Interviewer: What is the target, and where does the binder sit on it?

Designer: It is an MmcQ/YjbR family DNA-binding protein from Bacillota, possibly just one domain. The site is mostly loops, with some strand and helix, and is rich in aromatic residues and lysines. A 91-residue minibinder meets it with its second and third helices. All structures and binding changes here are computed predictions, not measurements.

Interviewer: The target sequence is: MNRNNFINYLQQEYICDVDYPWEKYPDYVVIRRRDNQKWFAGIFAIKGYQLGQDTNEPMDVVNLKCEPDLIPNLIRESGIYPAYHMNKQHWISMDIERYEDIEKLKMLVDMSYRLVGKK

The starting binder is: MEELLQEYVDELKEDYEEGIEDKETTDDAVDFFRELPWKYMDEYYDDIIEEAKEEGMDELEQEKALDLFHDMMMEVADEFLEEYEEEQAEQ

The two are predicted to dock like this:
């Protein structure tokens, strides 16, 4: 899914705010639940080496909160990684453009949204 | 370079030690550990780039230095989170 189409999807499906919180990283965007301002999707423009790949190719990733016991199996899939610069026991990174199972991406987004709303 | 980055990481540790006692809930503490490294990246960006340039680093090396800084901070954040969760489980 294209980065802009993904952000539009989130804005259509969730009551959320789009935030660009870091001046030095203008392509980094955080999608926050409107009710508590906690981010359930972090969308980052990075390079493959930043996720341990043998490449300097650009990639757009989304960081999503996830049930910890699901993570070991999820990160075995192509396009799902241990989280970029977030706690790897609670978050994953997904390659937005190359991940092919869009319905699973949407389900994982929904899980993240629900998890960051728990008190 | 690494000495400069370690000074910033030591500052992060002090901020965690001072700020964690003011958090009202576990969720607030978890958010505090997660968000502060990102604030440090934005705050110390220019200083790190200036030091890297003085050391003769090219643009890719500068990018890797910033990434190293974030990795170092995440290691500290994860340690504090783990200790915090252990303390909460005992209470």

What happens to binding when the binder carries D42V?

Designer: It probably deteriorates sharply. The binder's Asp42, in helix 2, rests against the target's Trp22 and hydrogen-bonds to the backbone of Glu23 and Lys24. Valine's side chain cannot make those bonds, which may be why no reliable complex emerges. The starting design remains the current lead.

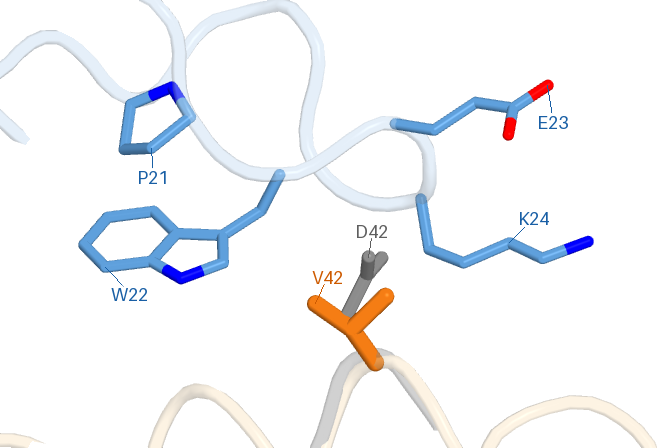
Binder substitution D42V beside target Pro21, Trp22, Glu23 and Lys24, with the old side chain gray, the new one orange and the target's residues blue. In every panel, a dashed line is a polar contact in that particular model; the text counts only contacts that most of the models share.

Interviewer: Tell me what Y45K does to affinity.

Designer: It raises predicted affinity. Tyr45, in helix 2, lies against the target's Lys24 and Tyr25. Lysine keeps both contacts and adds a hydrogen bond to the Lys24 backbone, a plausible source of the gain. Elsewhere, binder Trp38 reaches target Tyr84, while binder Asp27 loses its salt bridge to target Lys38. This becomes the current lead.

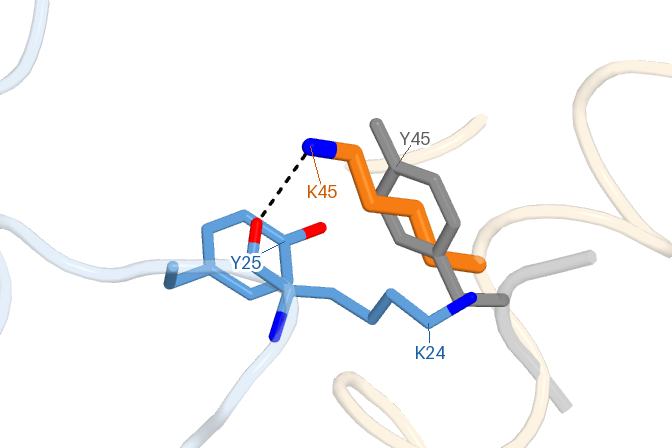
Y45K with target Lys24 and Tyr25.

Interviewer: Does E35L reduce affinity?

Designer: Yes, predicted affinity falls steeply, and the binder has no dependable placement. Glu35, in helix 2, forms a salt bridge with the target's Arg32. Leucine would leave that arginine without its partner, so we keep glutamate.

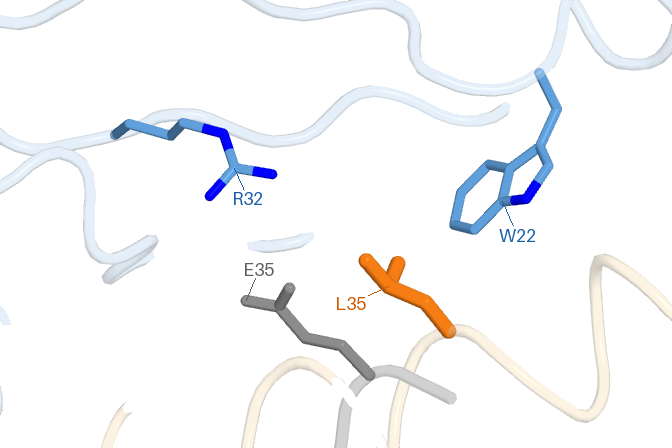
E35L with target Trp22 and Arg32.

Interviewer: Is L60R expected to keep, gain or lose binding?

Designer: It is likely to lose binding. Leu60, in helix 3, only grazes the target's Tyr49. Arginine lies more fully against that ring, and binder Asp46 gains contact with target Lys24, so the contacts don't explain the loss. Leucine stays.

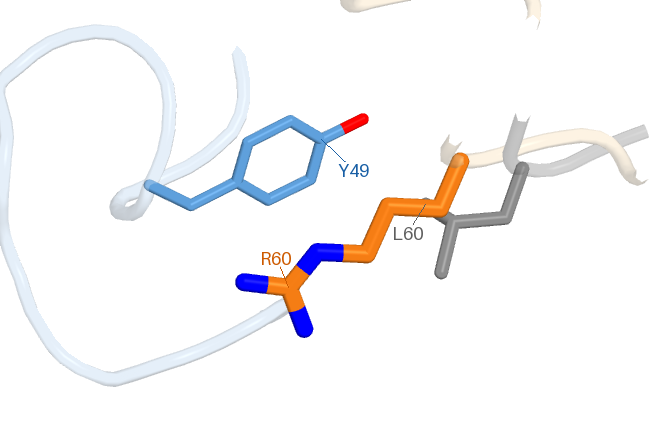
L60R with target Tyr49.

Interviewer: Any binding penalty from W38F?

Designer: Yes, a large predicted penalty. Trp38, in helix 2, nestles among the target's Trp22, Tyr28, Trp39, Phe44, Tyr84 and His85, and hydrogen-bonds to the His85 backbone. Phenylalanine loses that bond and no longer reaches Tyr28 or Tyr84. Binder Asp78 also loses its bond to target Asn87. The pocket appears to need tryptophan's larger ring and its NH donor, so tryptophan stays.

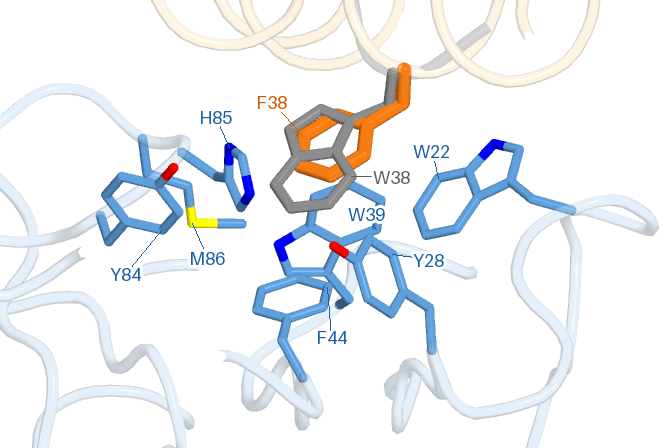
W38F with target Trp22, Tyr28, Trp39, Phe44, Tyr84, His85 and Met86.

Interviewer: How does binding respond to E63Q?

Designer: It probably gets much worse, with no trustworthy pose. Glu63, in helix 3, makes a salt bridge with the target's Lys47. Glutamine has nearly the same shape but no charge, which suggests the charge is what matters. The current lead stands.

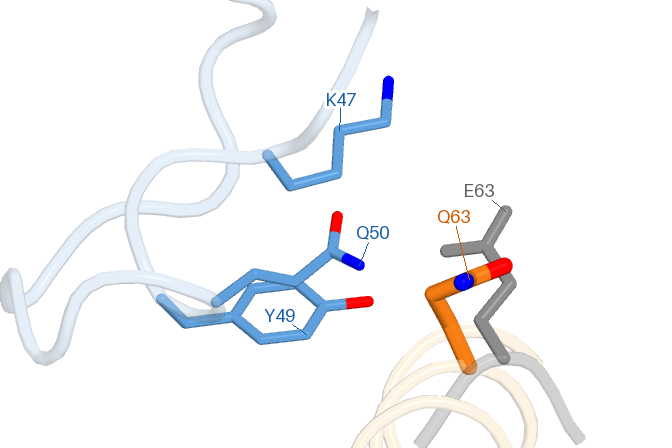
E63Q with target Lys47, Tyr49 and Gln50.

Interviewer: What does K39Q do to affinity?

Designer: It lowers predicted affinity drastically and leaves the binder's placement uncertain. Yet Lys39, in helix 2, merely brushes the target's Trp22. So faint a contact doesn't account for the result, but we retain lysine.

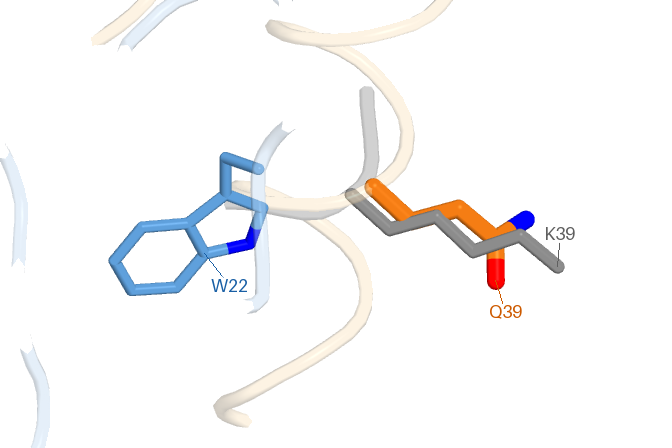
K39Q with target Trp22.

Interviewer: Does D42V reduce affinity when the binder also has Lys45?

Designer: Yes, the modelled affinity drops heavily, again without a convincing complex. In the current lead, Asp42 touches the target's Trp22 and Lys24 and still bonds to the backbone of Glu23 and Lys24. The binder's Lys45 grips the same loop, but apparently cannot make up for it. Aspartate stays.

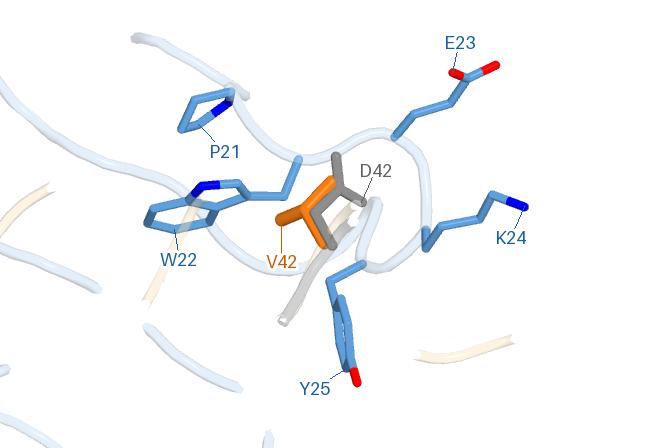
D42V with target Pro21, Trp22, Glu23, Lys24 and Tyr25.

Interviewer: Would you expect D78S to keep, gain or lose binding?

Designer: It is likely to lose a great deal. Asp78, in helix 3, hydrogen-bonds to the target's Asn87. Serine can form hydrogen bonds too, but it is shorter and uncharged and may not reach. With no credible pose for the variant, that remains a guess. We leave it behind.

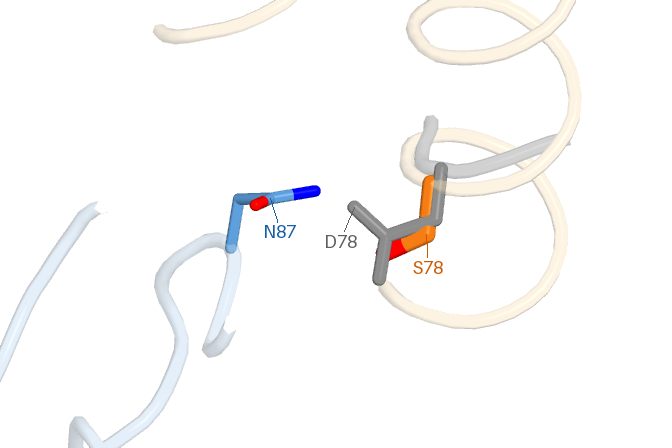
D78S with target Asn87.

Interviewer: Is there a binding cost to D27L?

Designer: Yes, a heavy one in the prediction, which finds no settled arrangement. Asp27, in helix 2, now lies against the target's Lys119. Leucine removes a negative charge from a lysine-rich patch and puts a greasy group there, which could explain it. The current lead is unchanged.

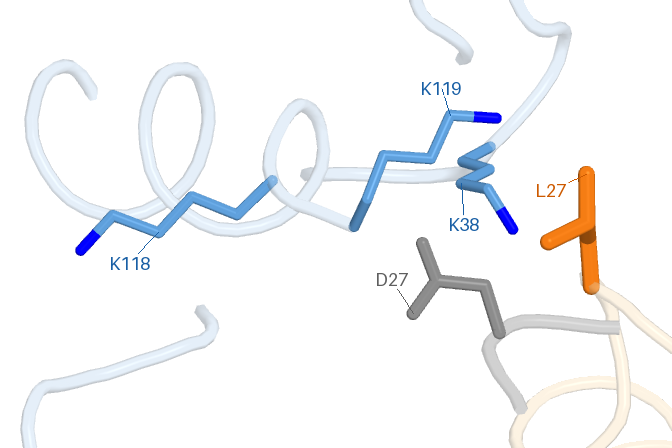
D27L with target Lys38, Lys118 and Lys119.

Interviewer: What happens to binding with K45F?

Designer: It probably deteriorates greatly. Phenylalanine still lies against the target's Lys24 and Tyr25, but the hydrogen bond to the Lys24 backbone goes, as does the contact between binder Trp38 and target Tyr84. Both aromatics at this position fare worse than lysine, so a flexible side chain that can reach the backbone seems to suit it. Lysine stays.

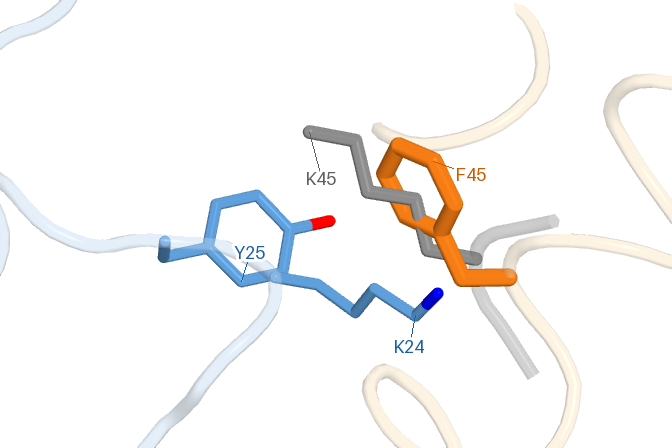
K45F with target Lys24 and Tyr25.

Interviewer: Tell me the effect of R34Y on affinity.

Designer: It leaves predicted affinity about unchanged. Arg34, in helix 2, leans on the target's Trp39, Met86 and Trp91. Tyrosine keeps Met86 and trades the tryptophans for Asn87. Binder Asp46 gains target Lys24, while binder Met74 loses Met86 and binder Asp78 loses its bond to Asn87. The changes seem to cancel, and this one is not carried forward.

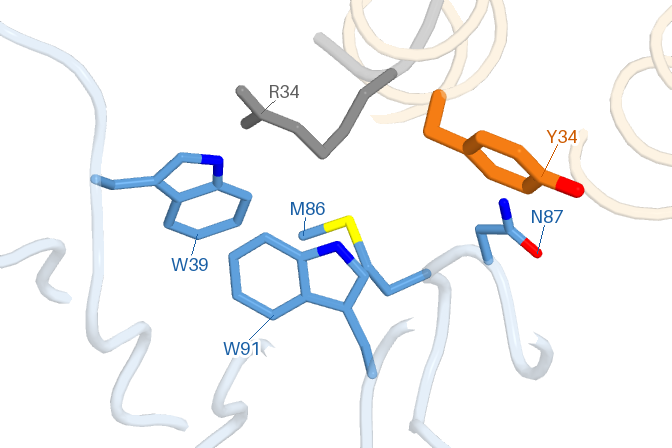
R34Y with target Trp39, Met86, Asn87 and Trp91.

Interviewer: Does R34Q weaken affinity?

Designer: No, predicted affinity seems steady. Glutamine gives up the target's Trp39, keeps Met86 and Trp91, and adds a hydrogen bond to Trp91. Arginine looks dispensable, but removing its charge brings no clear benefit, so the current lead stands.

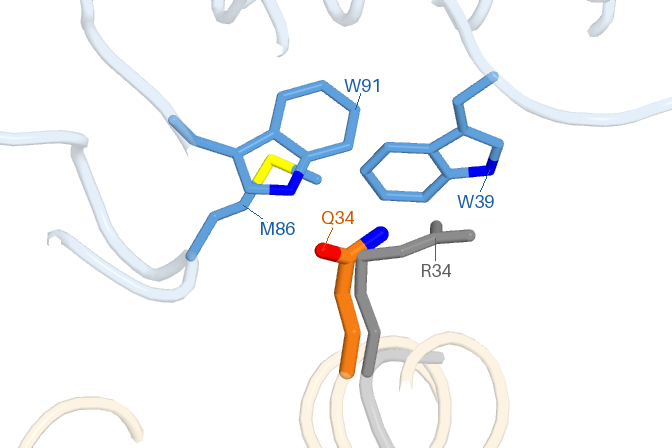
R34Q with target Trp39, Met86 and Trp91.

Interviewer: Should E35Q keep, gain or lose binding?

Designer: It is likely to lose much of it, and no reliable pose appears. Glutamine preserves the size and polarity of Glu35 but cannot form its salt bridge with the target's Arg32. Taken with the leucine result, that points to a need for negative charge. Glutamate stays.

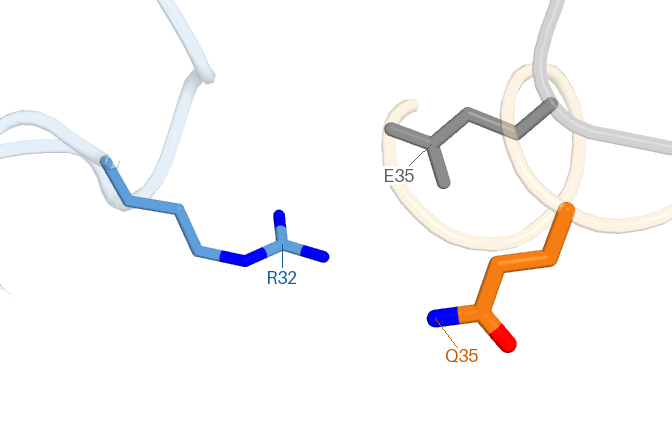
E35Q with target Arg32.

Interviewer: Any penalty from R34D?

Designer: None; it's a predicted bonus. Aspartate touches the target's Met86 and Asn87, giving up arginine's contacts with Trp39 and Trp91. Meanwhile, binder Asp28 gains a salt bridge to target Lys38, binder Glu35 settles against Trp39, and binder Asp46 meets target Lys24. Since both neutral replacements leave things level, I infer that negative charge suits this lysine-rich surface, perhaps helped by a shorter side chain. This is now the current lead, with Lys45 and Asp34.

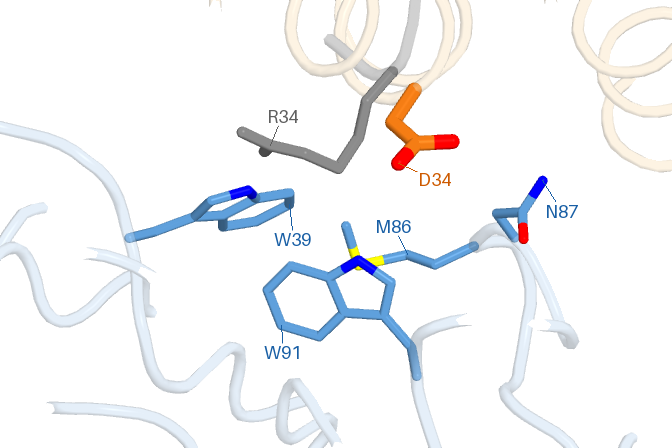
R34D with target Trp39, Met86, Asn87 and Trp91.

Interviewer: What becomes of binding with L81I?

Designer: It probably improves. Leu81, in helix 3, rests on the target's Asn87, and so does isoleucine. Branching closer to the backbone might give a better fit, but the contacts show no clear reason. Ile81 joins the current lead.

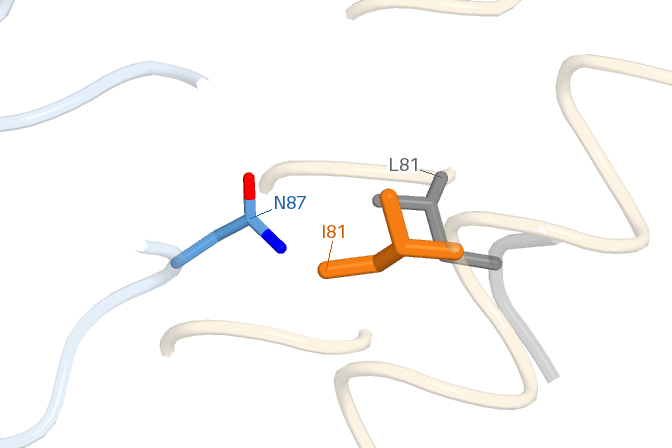
L81I with target Asn87.

Interviewer: And what does V30Q do to affinity?

Designer: It lowers it, according to the prediction. Val30, in helix 2, just skims the target's His90. Glutamine skims both His90 and Lys65 without forming a hydrogen bond, and farther away binder Glu63 stops leaning on target Tyr49. The longer side chain may shift the binder while gaining little itself. Valine stays.

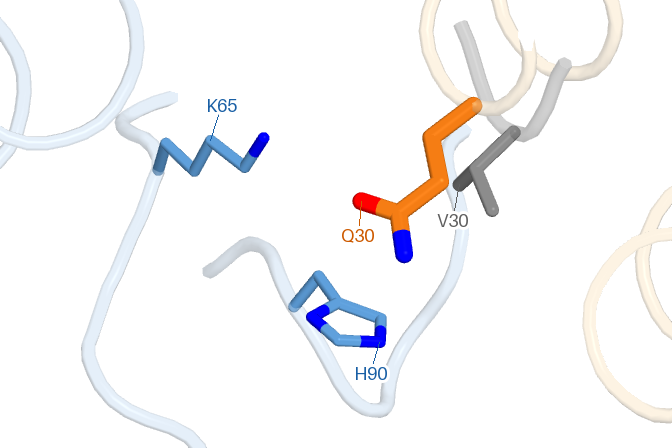
V30Q with target Lys65 and His90.

Interviewer: Does E63Q reduce affinity now that the binder has Asp34 and Ile81?

Designer: Yes, predicted affinity falls sharply. Here Glu63 lies against the target's Lys47 and Tyr49, with a salt bridge to the first and a hydrogen bond to the second. Glutamine makes only glancing contact with Tyr49 and Gln50. Binder Lys64 also loses Tyr49, and binder Asp67 loses its bond to target Tyr84, although binder Glu85 gains target His90. The charge appears to hold this stretch of helix 3 in place, so glutamate stays.

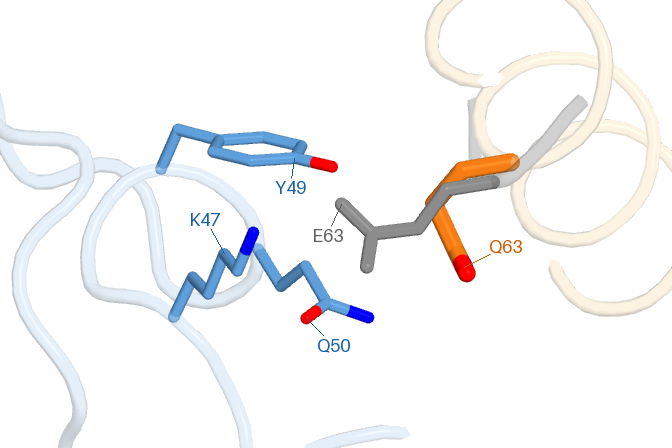
E63Q with target Lys47, Tyr49 and Gln50.

Interviewer: Which design comes out best after these steps?

Designer: The one carrying Y45K, R34D and L81I. It is predicted to bind far better than the starting design, with a confidently modelled interface.

Its sequence is: MEELLQEYVDELKEDYEEGIEDKETTDDAVDFFDELPWKYMDEYKDDIIEEAKEEGMDELEQEKALDLFHDMMMEVADEFIEEYEEEQAEQ

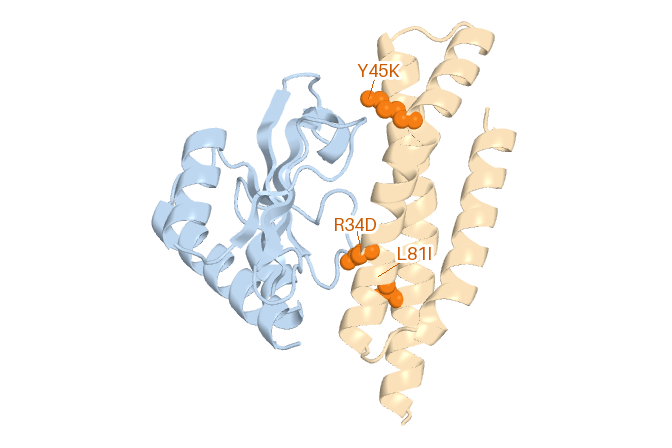
The whole final complex, with the target pale blue, the binder pale orange and the side chains that differ from the start as orange spheres.

Interviewer: So what does this target want from a binder?

Designer: On helix 2, the predictions favor Trp38 filling the aromatic pocket and bonding to the target's His85 backbone, with Asp42 and Lys45 holding the backbone around target Lys24. They favor acidic side chains at binder positions 27, 34 and 35. In the final model, Asp34 hydrogen-bonds to target Trp91 and the Asn87 backbone, while binder Asp28 and Asp31 pair with target Lys38.

On helix 3, they favor Glu63 facing the target's Lys47 and Tyr49, and Asp78 and Ile81 against its Asn87. Between them, binder Asp67 bonds to target Gln50 and Tyr84, and binder His70, Asp71 and Met74 gather around target His85, though no substitution probes those four.

The predictions argue against neutralizing the acids at binder positions 27, 35, 42, 63 and 78, shrinking Trp38, or putting an aromatic ring at 45. Even light contacts deserve care: replacing the binder's Val30 or Lys39 with glutamine, or its Leu60 with arginine, is expected to weaken binding.